The target is a Phage-Barnase-EndoU-ColicinE5/D-RelE like nuclease 4 domain-containing protein from Carnobacteriaceae: MYENYFDNYHGRKVTIETSYKPLLRFDIIFNETDLPHLLGLHKLDKDSASKQLDKIKSGELTYQVIKKRDGFHQIKDRIKHIDFINRVFLTREVRQCICVSKEDSKNSMRLDIVFMEDSIQRVLNLGLRKVSNQRNVYTPVTFFVSKSKGTAYPYSKRAKIKSLEWDEKVLLMEKAKIQNKNS

The starting binder is an antibody Fv, its heavy chain (HC) and light chain (LC) each numbered sequentially: VH: QVQLVQSGAEVKKPGASVKVSCKASGYSINTYSTNWVRQAPGQGLEWMGWIHPKYKVPNYAQKVQGRVTMTADTSTSTAYMDLRSLRSDDTAVYYCARRSSLNGSIPVYGLGVWGQGTTVTVSS VL: DIVMTQTPLSLSVTPGQPASISCKSSQSRLAGDTDFFLYWYLQKPGQPPQLLIYEDSNRFSGVPDRFSGSGSGTDFTLKISRVEAEDVGIYYCMQEYNSIYTFGQGTKVEIK

Predicted starting complex, target first:
């Protein structure tokens, strides 16, 4: 979990182009301290995201430790499905994003962009917010699993992702991995 | 060069299970989702689901949810689809398929690589 | 559930004449204005499907320019400007949305 996030996301940027004029091109930056928030670790204890991350790095906070904590039931579905992030950005099975309207943002969470995978059993949601004072730059702020298939974001555009490109460092690493496996 | 080769035809009784294999060559299955699509006699194509071998979280079509398990073995470059509690309306040709790539890009351009198909007949 | 409806379900064409196949998605019944990717496939007799058009209107590698895809919203069309004997088979549209693929029922194209 942490190694996958560190290896593929931490300190990196992806640029997305869509077919929707209000959101034609935007960047997503990934910070190491995002991971505790995406996993919902604040529901288990009161430690800061930085402190929780330090415990993950040291091996003090593992899945087996988390599983035994009071409140685990509130985040177990997040942990089970956190690999959804890889389906958005690495393997690209999720190729639409929701441009959250003002109407929908007022109703909950104040998210700006949502990646969503909807099924009869559950809905996976990766929510992003705009980074303050930066033009068209966003960061992941929440991941959650919902049961309701009701009309989420009823006034918001679902735009298709025409391209998704990592910064040059990530692209070179992915090419090297492909070449090594094919040789 | 890039090729998907599937296991041979199967005849099964209702209530049994079937496991179809799909061997990949010319690429690393660890970098691609493997999709499964079936086609009943005289009928159209029906997507069943996919699995990505690296991330190992499958996505199954609603109609087969609960009866199907999709797996992959990266050491043998082989994907599997296991369908349980077979019924006569599961009689079909089962295809594995992979997404297409252009010029070595990440493959997002539709299902362009297909296996030859595996006929599964469910009868008593 | 998304349903992809193709019309006609069967088409008999004189060689050299044009053909047109329509595909309509039920996705318009969902909340929000929604975009998705559309693909076209040909399944020749006894063969697996082959990709013709990806991402609405782009011809896949090796596909002749007599095939063209168009459309927007929930309504899409595949056109064959001059049907040839090798074009016989069943044509499928496929929608890609929310990590799910949905095929249309198919349109059988025959030569008169």
């Amino acid at each position: 979990m942490y190694e996958n996030y560190f290896d593929n996301y931490h300190g990196r940027k992806v640029t997305i182009e869509t077919s929707y004029k209000p959101l034609l091109r935007f960047d997503i930056i990934f910070n190491e301290t995002d991971l505790p928030h995406l996993l919902g670790l604040h529901k288990l204890d009161k430690d800061s995201a930085s402190k929780q991350l330090d415990k993950i790095k040291s091996g003090e906070l593992t899945y087996q430790v988390i599983k035994k904590r009071d409140g685990f039931h509130q985040i177990k579905d997040r942990i089970k499905h956190i690999d959804f992030i890889n389906r958005v950005f690495l393997t690209r099975e999720v190729r639409q994003c929701i441009c959250v309207s003002k109407e929908d943002s007022k109703n909950s969470m104040r998210l700006d962009i949502v990646f969503m995978e909807d099924s009869i059993q559950r809905v996976l949601n990766l929510g992003l917010r705009k980074v303050s004072n930066q033009r068209n730059v966003y960061t992941p702020v929440t991941f959650f699993v919902s049961k309701s298939k009701g009309t989420a974001y009823p006034y918001s555009k679902r735009a298709k992702i025409k391209s998704l490109e990592w910064d040059e460092k990530v692209l070179l690493m992915e090419k090297a991995k492909i070449q090594n496996k094919n040789s | 060069q890039v090729q998907l080769v599937q296991s041979g035809a199967e005849v099964k009784k209702p209530g049994a299970s079937v496991k179809v294999s799909c061997k990949a060559s010319g690429y690393s299955i660890n970098t691609y989702s493997t999709n499964w699509v079936r086609q009943a006699p005289g009928q159209g194509l029906e997507w069943m689901g996919w699995i990505h071998p690296k991330y190992k979280v499958p996505n199954y079509a609603q109609k087969v949810q609960g009866r199907v398990t999709m797996t992959a073995d990266t050491s043998t470059s082989t994907a599997y689809m296991d369908l349980r509690s077979l019924r006569s309306d599961d009689t079909a040709v089962y295809y594995c398929a992979r997404r297409s790539s252009l010029n070595g890009s990440i493959p997002v351009y539709g299902l362009g690589v297909w296996g030859q198909g595996t006929t599964v007949t469910v009868s008593s | 559930d998304i349903v992809m409806t193709q019309t006609p379900l069967s088409l008999s064409v004189t060689p050299g004449q044009p053909a047109s196949i329509s595909c309509k998605s039920s996705q318009s019944r969902l909340a929000g204005d929604t975009d998705f990717f559309l693909y076209w496939y040909l399944q020749k007799p006894g063969q697996p499907p082959q990709l013709l058009i990806y991402e609405d209107s782009n011809r896949f590698s090796g596909v002749p320019d007599r095939f063209s895809g168009s459309g927007s919203g929930t309504d899409f069309t595949l056109k064959i400007s001059r049907v040839e004997a090798e074009d016989v088979g069943i044509y499928y549209c496929m929608q890609e949305y929310n990590s799910i693929y949905t095929f249309g029922q198919g349109t059988k194209v025959e030569i008169k």

The site spans target K80 to Q96 and stretches around D118 and K160. HC residues mainly meet target D83 to E93, while acidic LC residues pair with target R95, K157 and K160. Every structure and outcome here comes from prediction, not from experiment. Each mutant is made from, and compared with, the best design so far, called the incumbent.

Q: What follows from S to N at HC position 105 together with N to S at LC position 98?

A: The pair is computed to be strongly unfavorable, with no reliable binding pose. HC S105 has no stable target contact, whereas LC N98 rests against target E117 and D118 and hydrogen-bonds to the D118 backbone. Either swap could be responsible.

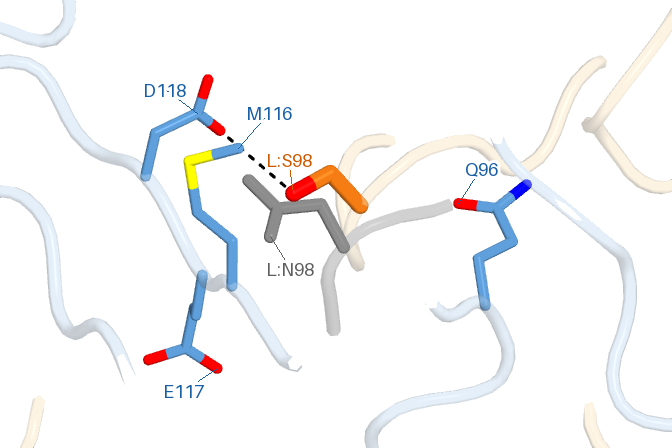
N to S at LC position 98 near target E117 and D118, with the old side chain gray, the new one orange and target residues blue. Throughout, dashed lines are the polar contacts of just the one model drawn; the text follows the consensus of the predictions, so the two can differ.

Q: What about P to M at HC position 107, again with N to S at LC position 98?

A: This mutant comes out far behind in the prediction and cannot be placed with confidence. HC P107 makes no lasting contact to begin with. Suspicion falls on the shared LC swap, though neither pair isolates it.

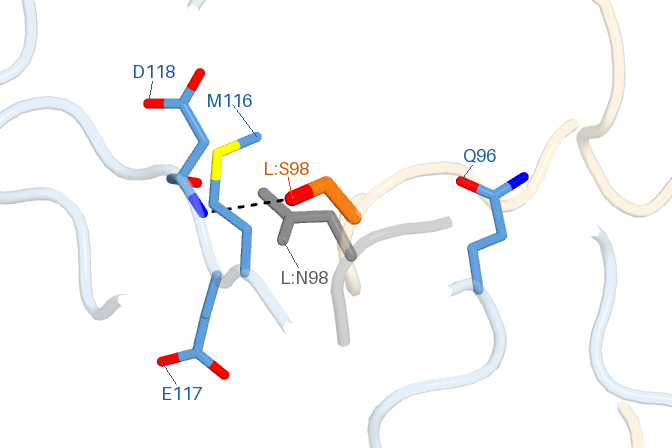
N to S at LC position 98 beside target Q96, M116, E117 and D118.

Q: How does L to E at LC position 30 fare?

A: The modelled interface deteriorates. The leucine has no consistent target contact, and the glutamate only grazes target T151 and R158, forming no salt bridge. LC G32 loses its backbone hydrogen bond to target P154, so the swap may unsettle the CDR-L1 loop.

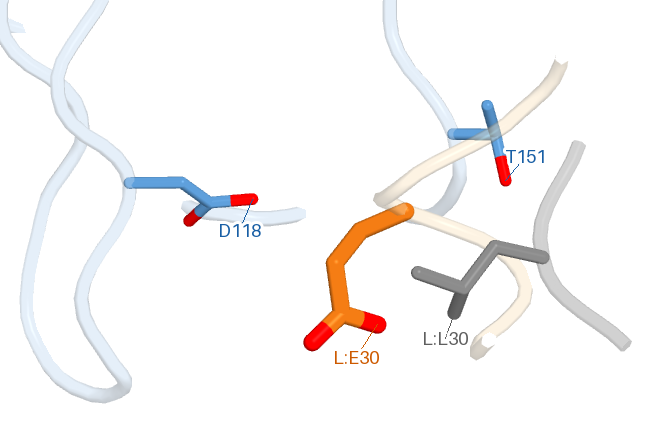
L to E at LC position 30 with target D118 and T151, the old binder overlaid on the new pose.

Q: What does N to S at LC position 98 do alone?

A: It is computed to be strongly unfavorable. Serine keeps the hydrogen bond to the target D118 backbone but gives up the packing against E117 and D118, probably because it is shorter. HC R99 and V108 also lose contact with target R92. This swap could by itself account for both earlier double mutants.

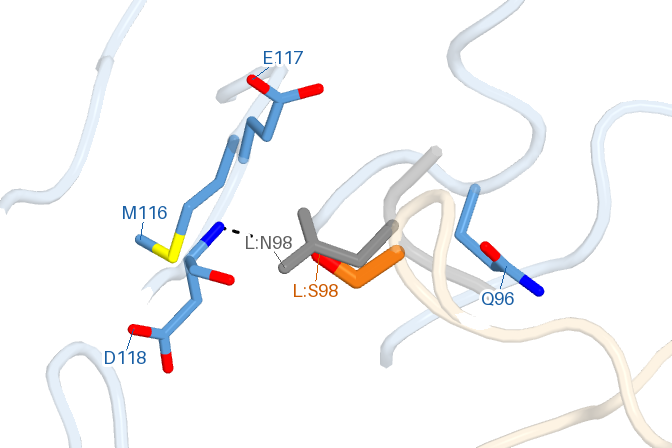
N to S at LC position 98, shown with target Q96 and M116 to D118.

Q: And S to N at HC position 105 alone?

A: It comes out behind in the prediction. Neither side chain holds a target contact, so the cause is presumably indirect, perhaps a change in CDR-H3 shape. HC Q65 gains packing on target I120, but HC R99 loses its hydrogen bond to the target T91 backbone, and HC V108 stops packing against target R92 and R95.

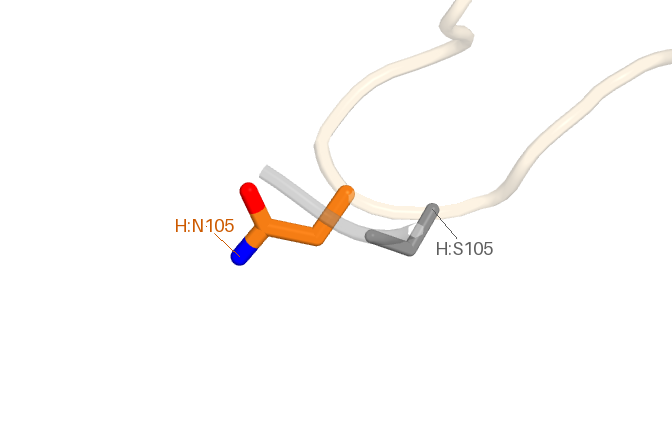
S to N at HC position 105, with no target residue near enough to draw.

Q: What happens with Y to Q at LC position 97?

A: The modelled interface deteriorates sharply, and no dependable pose remains. The tyrosine lies against target Q96. Glutamine is polar and flexible, and probably cannot replace the broad, rigid surface of the ring.

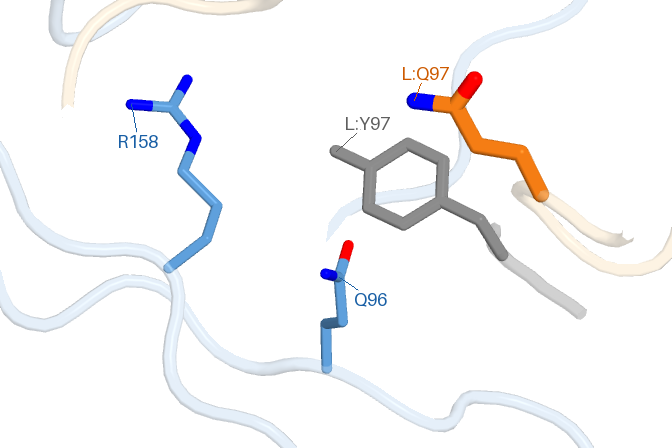
Y to Q at LC position 97 near target Q96 and R158.

Q: What is the effect of V to S at HC position 57?

A: The modelled interface improves, and this mutant becomes the incumbent. Valine presses on target D83, while serine just brushes target K80, H81 and R87. A small hydroxyl side chain may suit this charged patch better than a branched hydrophobic one, although such light contacts explain little.

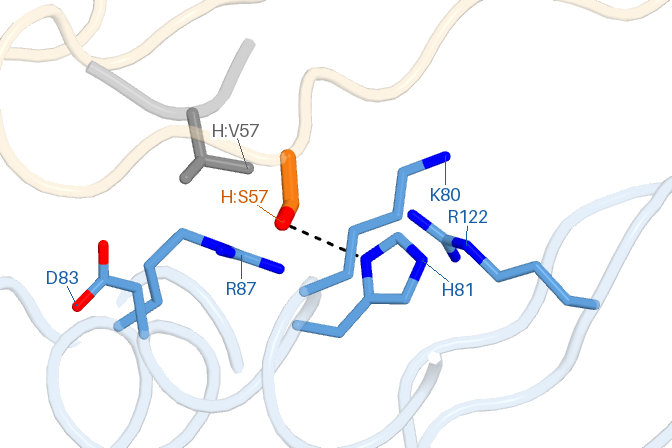
V to S at HC position 57 among target K80, H81, D83, R87 and R122.

Q: How do F to D at LC position 37 and S to K at LC position 99 fare together?

A: They come out far behind in the prediction, without a trustworthy pose. LC F37 packs against target R95 and K160, and LC S99 hydrogen-bonds to target E117 and the E93 backbone. The new charges look complementary, but aspartate removes a ring and lysine may crowd a snug site. Their effects cannot be separated.

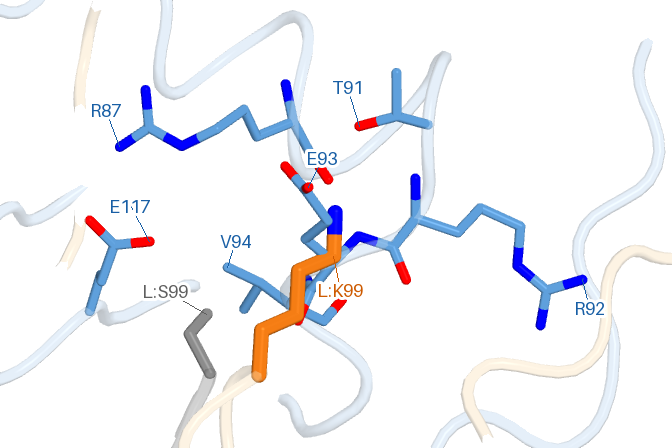
S to K at LC position 99 near target E93 and E117, the mutant overlaid on the earlier pose.

Q: What does S to K at HC position 57 bring?

A: The swap is computed to be strongly unfavorable. Where serine makes only glancing contact, lysine forms a salt bridge with target D83 and a hydrogen bond to the target K80 backbone. These gains do not explain the result. A long, positive side chain may be costly to fit near target K80 and R87.

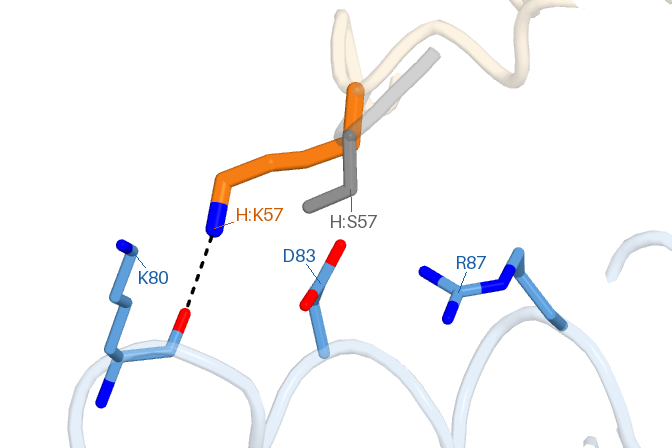
S to K at HC position 57 with target K80, D83 and R87, the old binder overlaid on the new pose.

Q: What comes of Y to D at HC position 55?

A: The modelled interface deteriorates greatly. Tyrosine covers target N86, L90 and T91. In a shifted pose, aspartate instead hydrogen-bonds to target H81 and forms salt bridges with R87 and R122, but sits near the like-charged E117. Other contacts rearrange, with HC W50 leaving target E93 and HC H52 moving from target T91 to R87. The new charge pairs apparently cannot make up for the ring's packing.

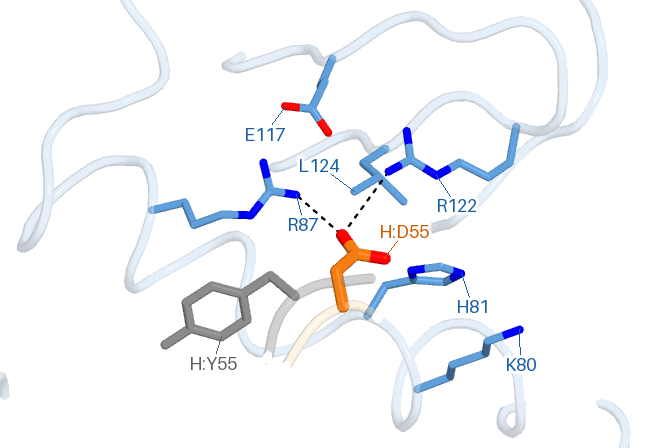
Y to D at HC position 55 with target H81, R87, E117 and R122, the old binder overlaid on the new pose.

Q: What about P to M at HC position 107 with V to P at HC position 108?

A: The pair comes out ahead in the prediction and becomes the incumbent, keeping HC S57. HC P107 only skims target T91, whereas methionine reaches across target R92, R95, I161, S163 and L164. At HC position 108, proline retains the backbone hydrogen bond to target R95 and packs on R92 and E93, where valine packed on R92 and R95. Some contacts go, including HC Y55 with target L90. Methionine plausibly buries nonpolar surface while proline stiffens the loop, but neither swap is tested alone.

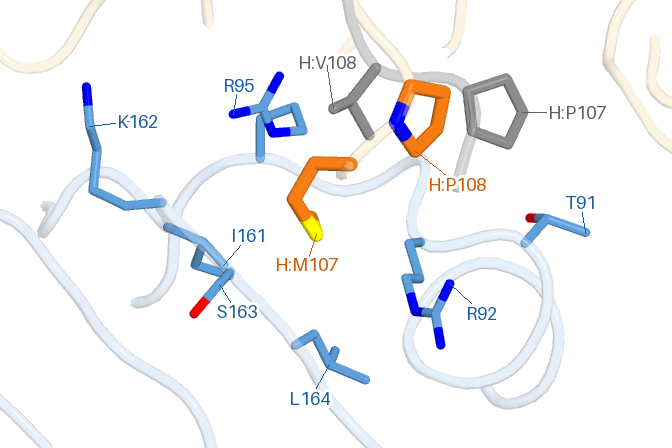
P to M at HC position 107 and V to P at HC position 108 near target R92, R95, I161 and L164, the old binder overlaid on the new pose.

Q: How do Y to F at HC position 55 and A to F at LC position 31 fare?

A: Together they are computed to be strongly unfavorable. HC F55 packs on target D83, N86, R87 and T91 just as tyrosine does, and neither residue at LC position 31 engages the target consistently. LC E96 gains a salt bridge with target R95, while HC S33, H52 and P58 lose contacts with target E93, R87 and R122, respectively. The contacts do not reveal whether the missing hydroxyl or the added ring is responsible.

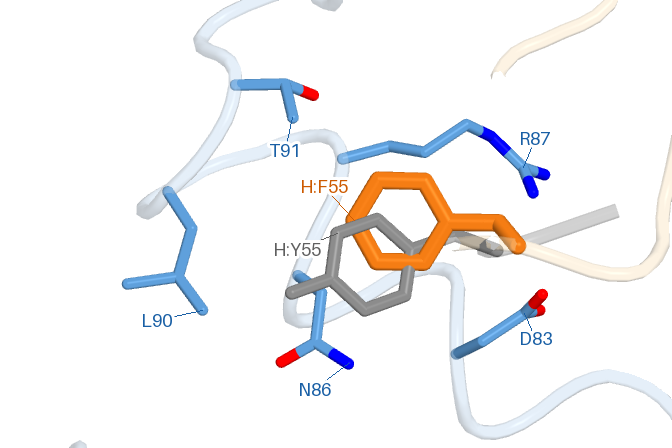
Y to F at HC position 55 against target D83, N86, R87, L90 and T91.

Q: What follows from D to T at LC position 35?

A: This mutant comes out far behind in the prediction. Aspartate forms a salt bridge with target K157, packs on K157 and R158, and hydrogen-bonds through its backbone to target Q96. Threonine keeps only the R158 packing, and HC M107 lets go of target L164. The lost negative charge is a likely cause.

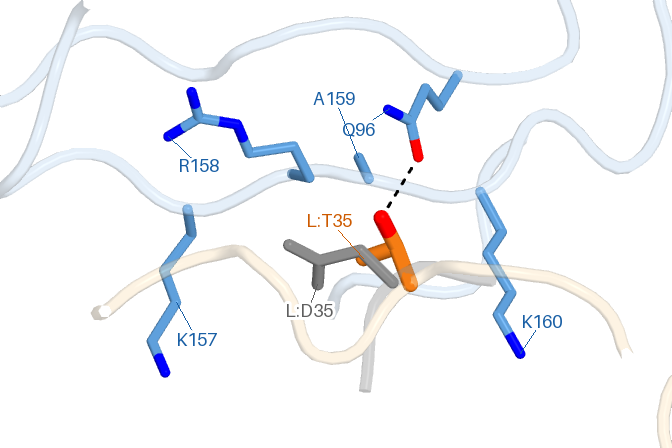
D to T at LC position 35 near target Q96, K157, R158 and K160.

Q: And D to Y at LC position 35?

A: The modelled interface deteriorates steeply. Tyrosine likewise keeps only the packing on target R158. HC G104 and S105 gain backbone hydrogen bonds to target R92 and L164, but HC M107 again loses L164. With small and large neutral residues both doing poorly, this basic patch appears to need the charge.

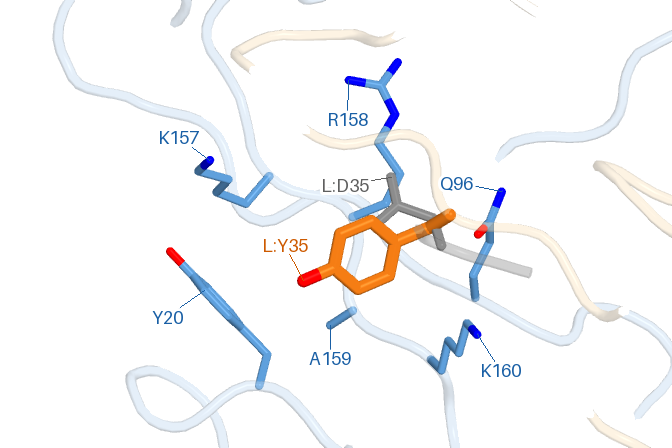
D to Y at LC position 35 near target Y20, Q96, K157 and R158.

The best design overall carries V to S at HC position 57, P to M at HC position 107 and V to P at HC position 108. It comes out ahead of the start, with a confidently predicted interface: VH: QVQLVQSGAEVKKPGASVKVSCKASGYSINTYSTNWVRQAPGQGLEWMGWIHPKYKSPNYAQKVQGRVTMTADTSTSTAYMDLRSLRSDDTAVYYCARRSSLNGSIMPYGLGVWGQGTTVTVSS VL: DIVMTQTPLSLSVTPGQPASISCKSSQSRLAGDTDFFLYWYLQKPGQPPQLLIYEDSNRFSGVPDRFSGSGSGTDFTLKISRVEAEDVGIYYCMQEYNSIYTFGQGTKVEIK

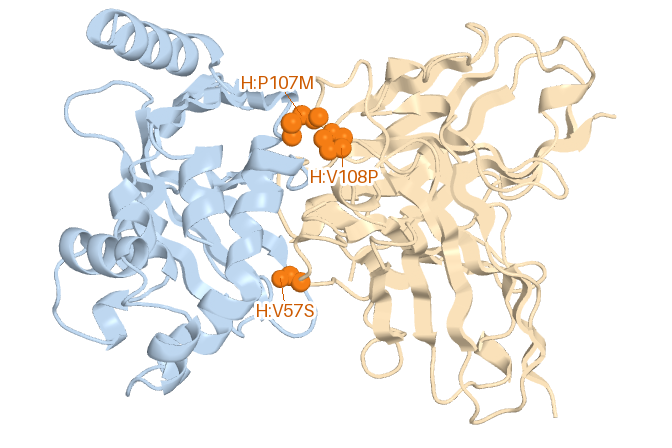
The whole final complex, with the target pale blue, the binder pale orange and side chains that differ from the start as orange spheres.

On the HC, the predictions favor tyrosine at position 55 against the target's D83 to T91 helix and a small polar residue at 57 near target H81. They also favor M107 and P108 as a pair, covering target R92, R95, I161 and L164. On the LC, they favor aspartate at 35 opposite target K157, tyrosine at 97 near target R158, and asparagine at 98 against target D118. LC F37, S99, E55 and D56 also carry the modelled interface, though none is tested alone.

The predictions disfavor neutralizing LC D35, shortening LC N98, and trading interface rings for polar or charged side chains. New salt bridges at HC positions 55 and 57 do not pay off, and even residues without steady contacts, such as HC S105 and LC L30, are not free to change.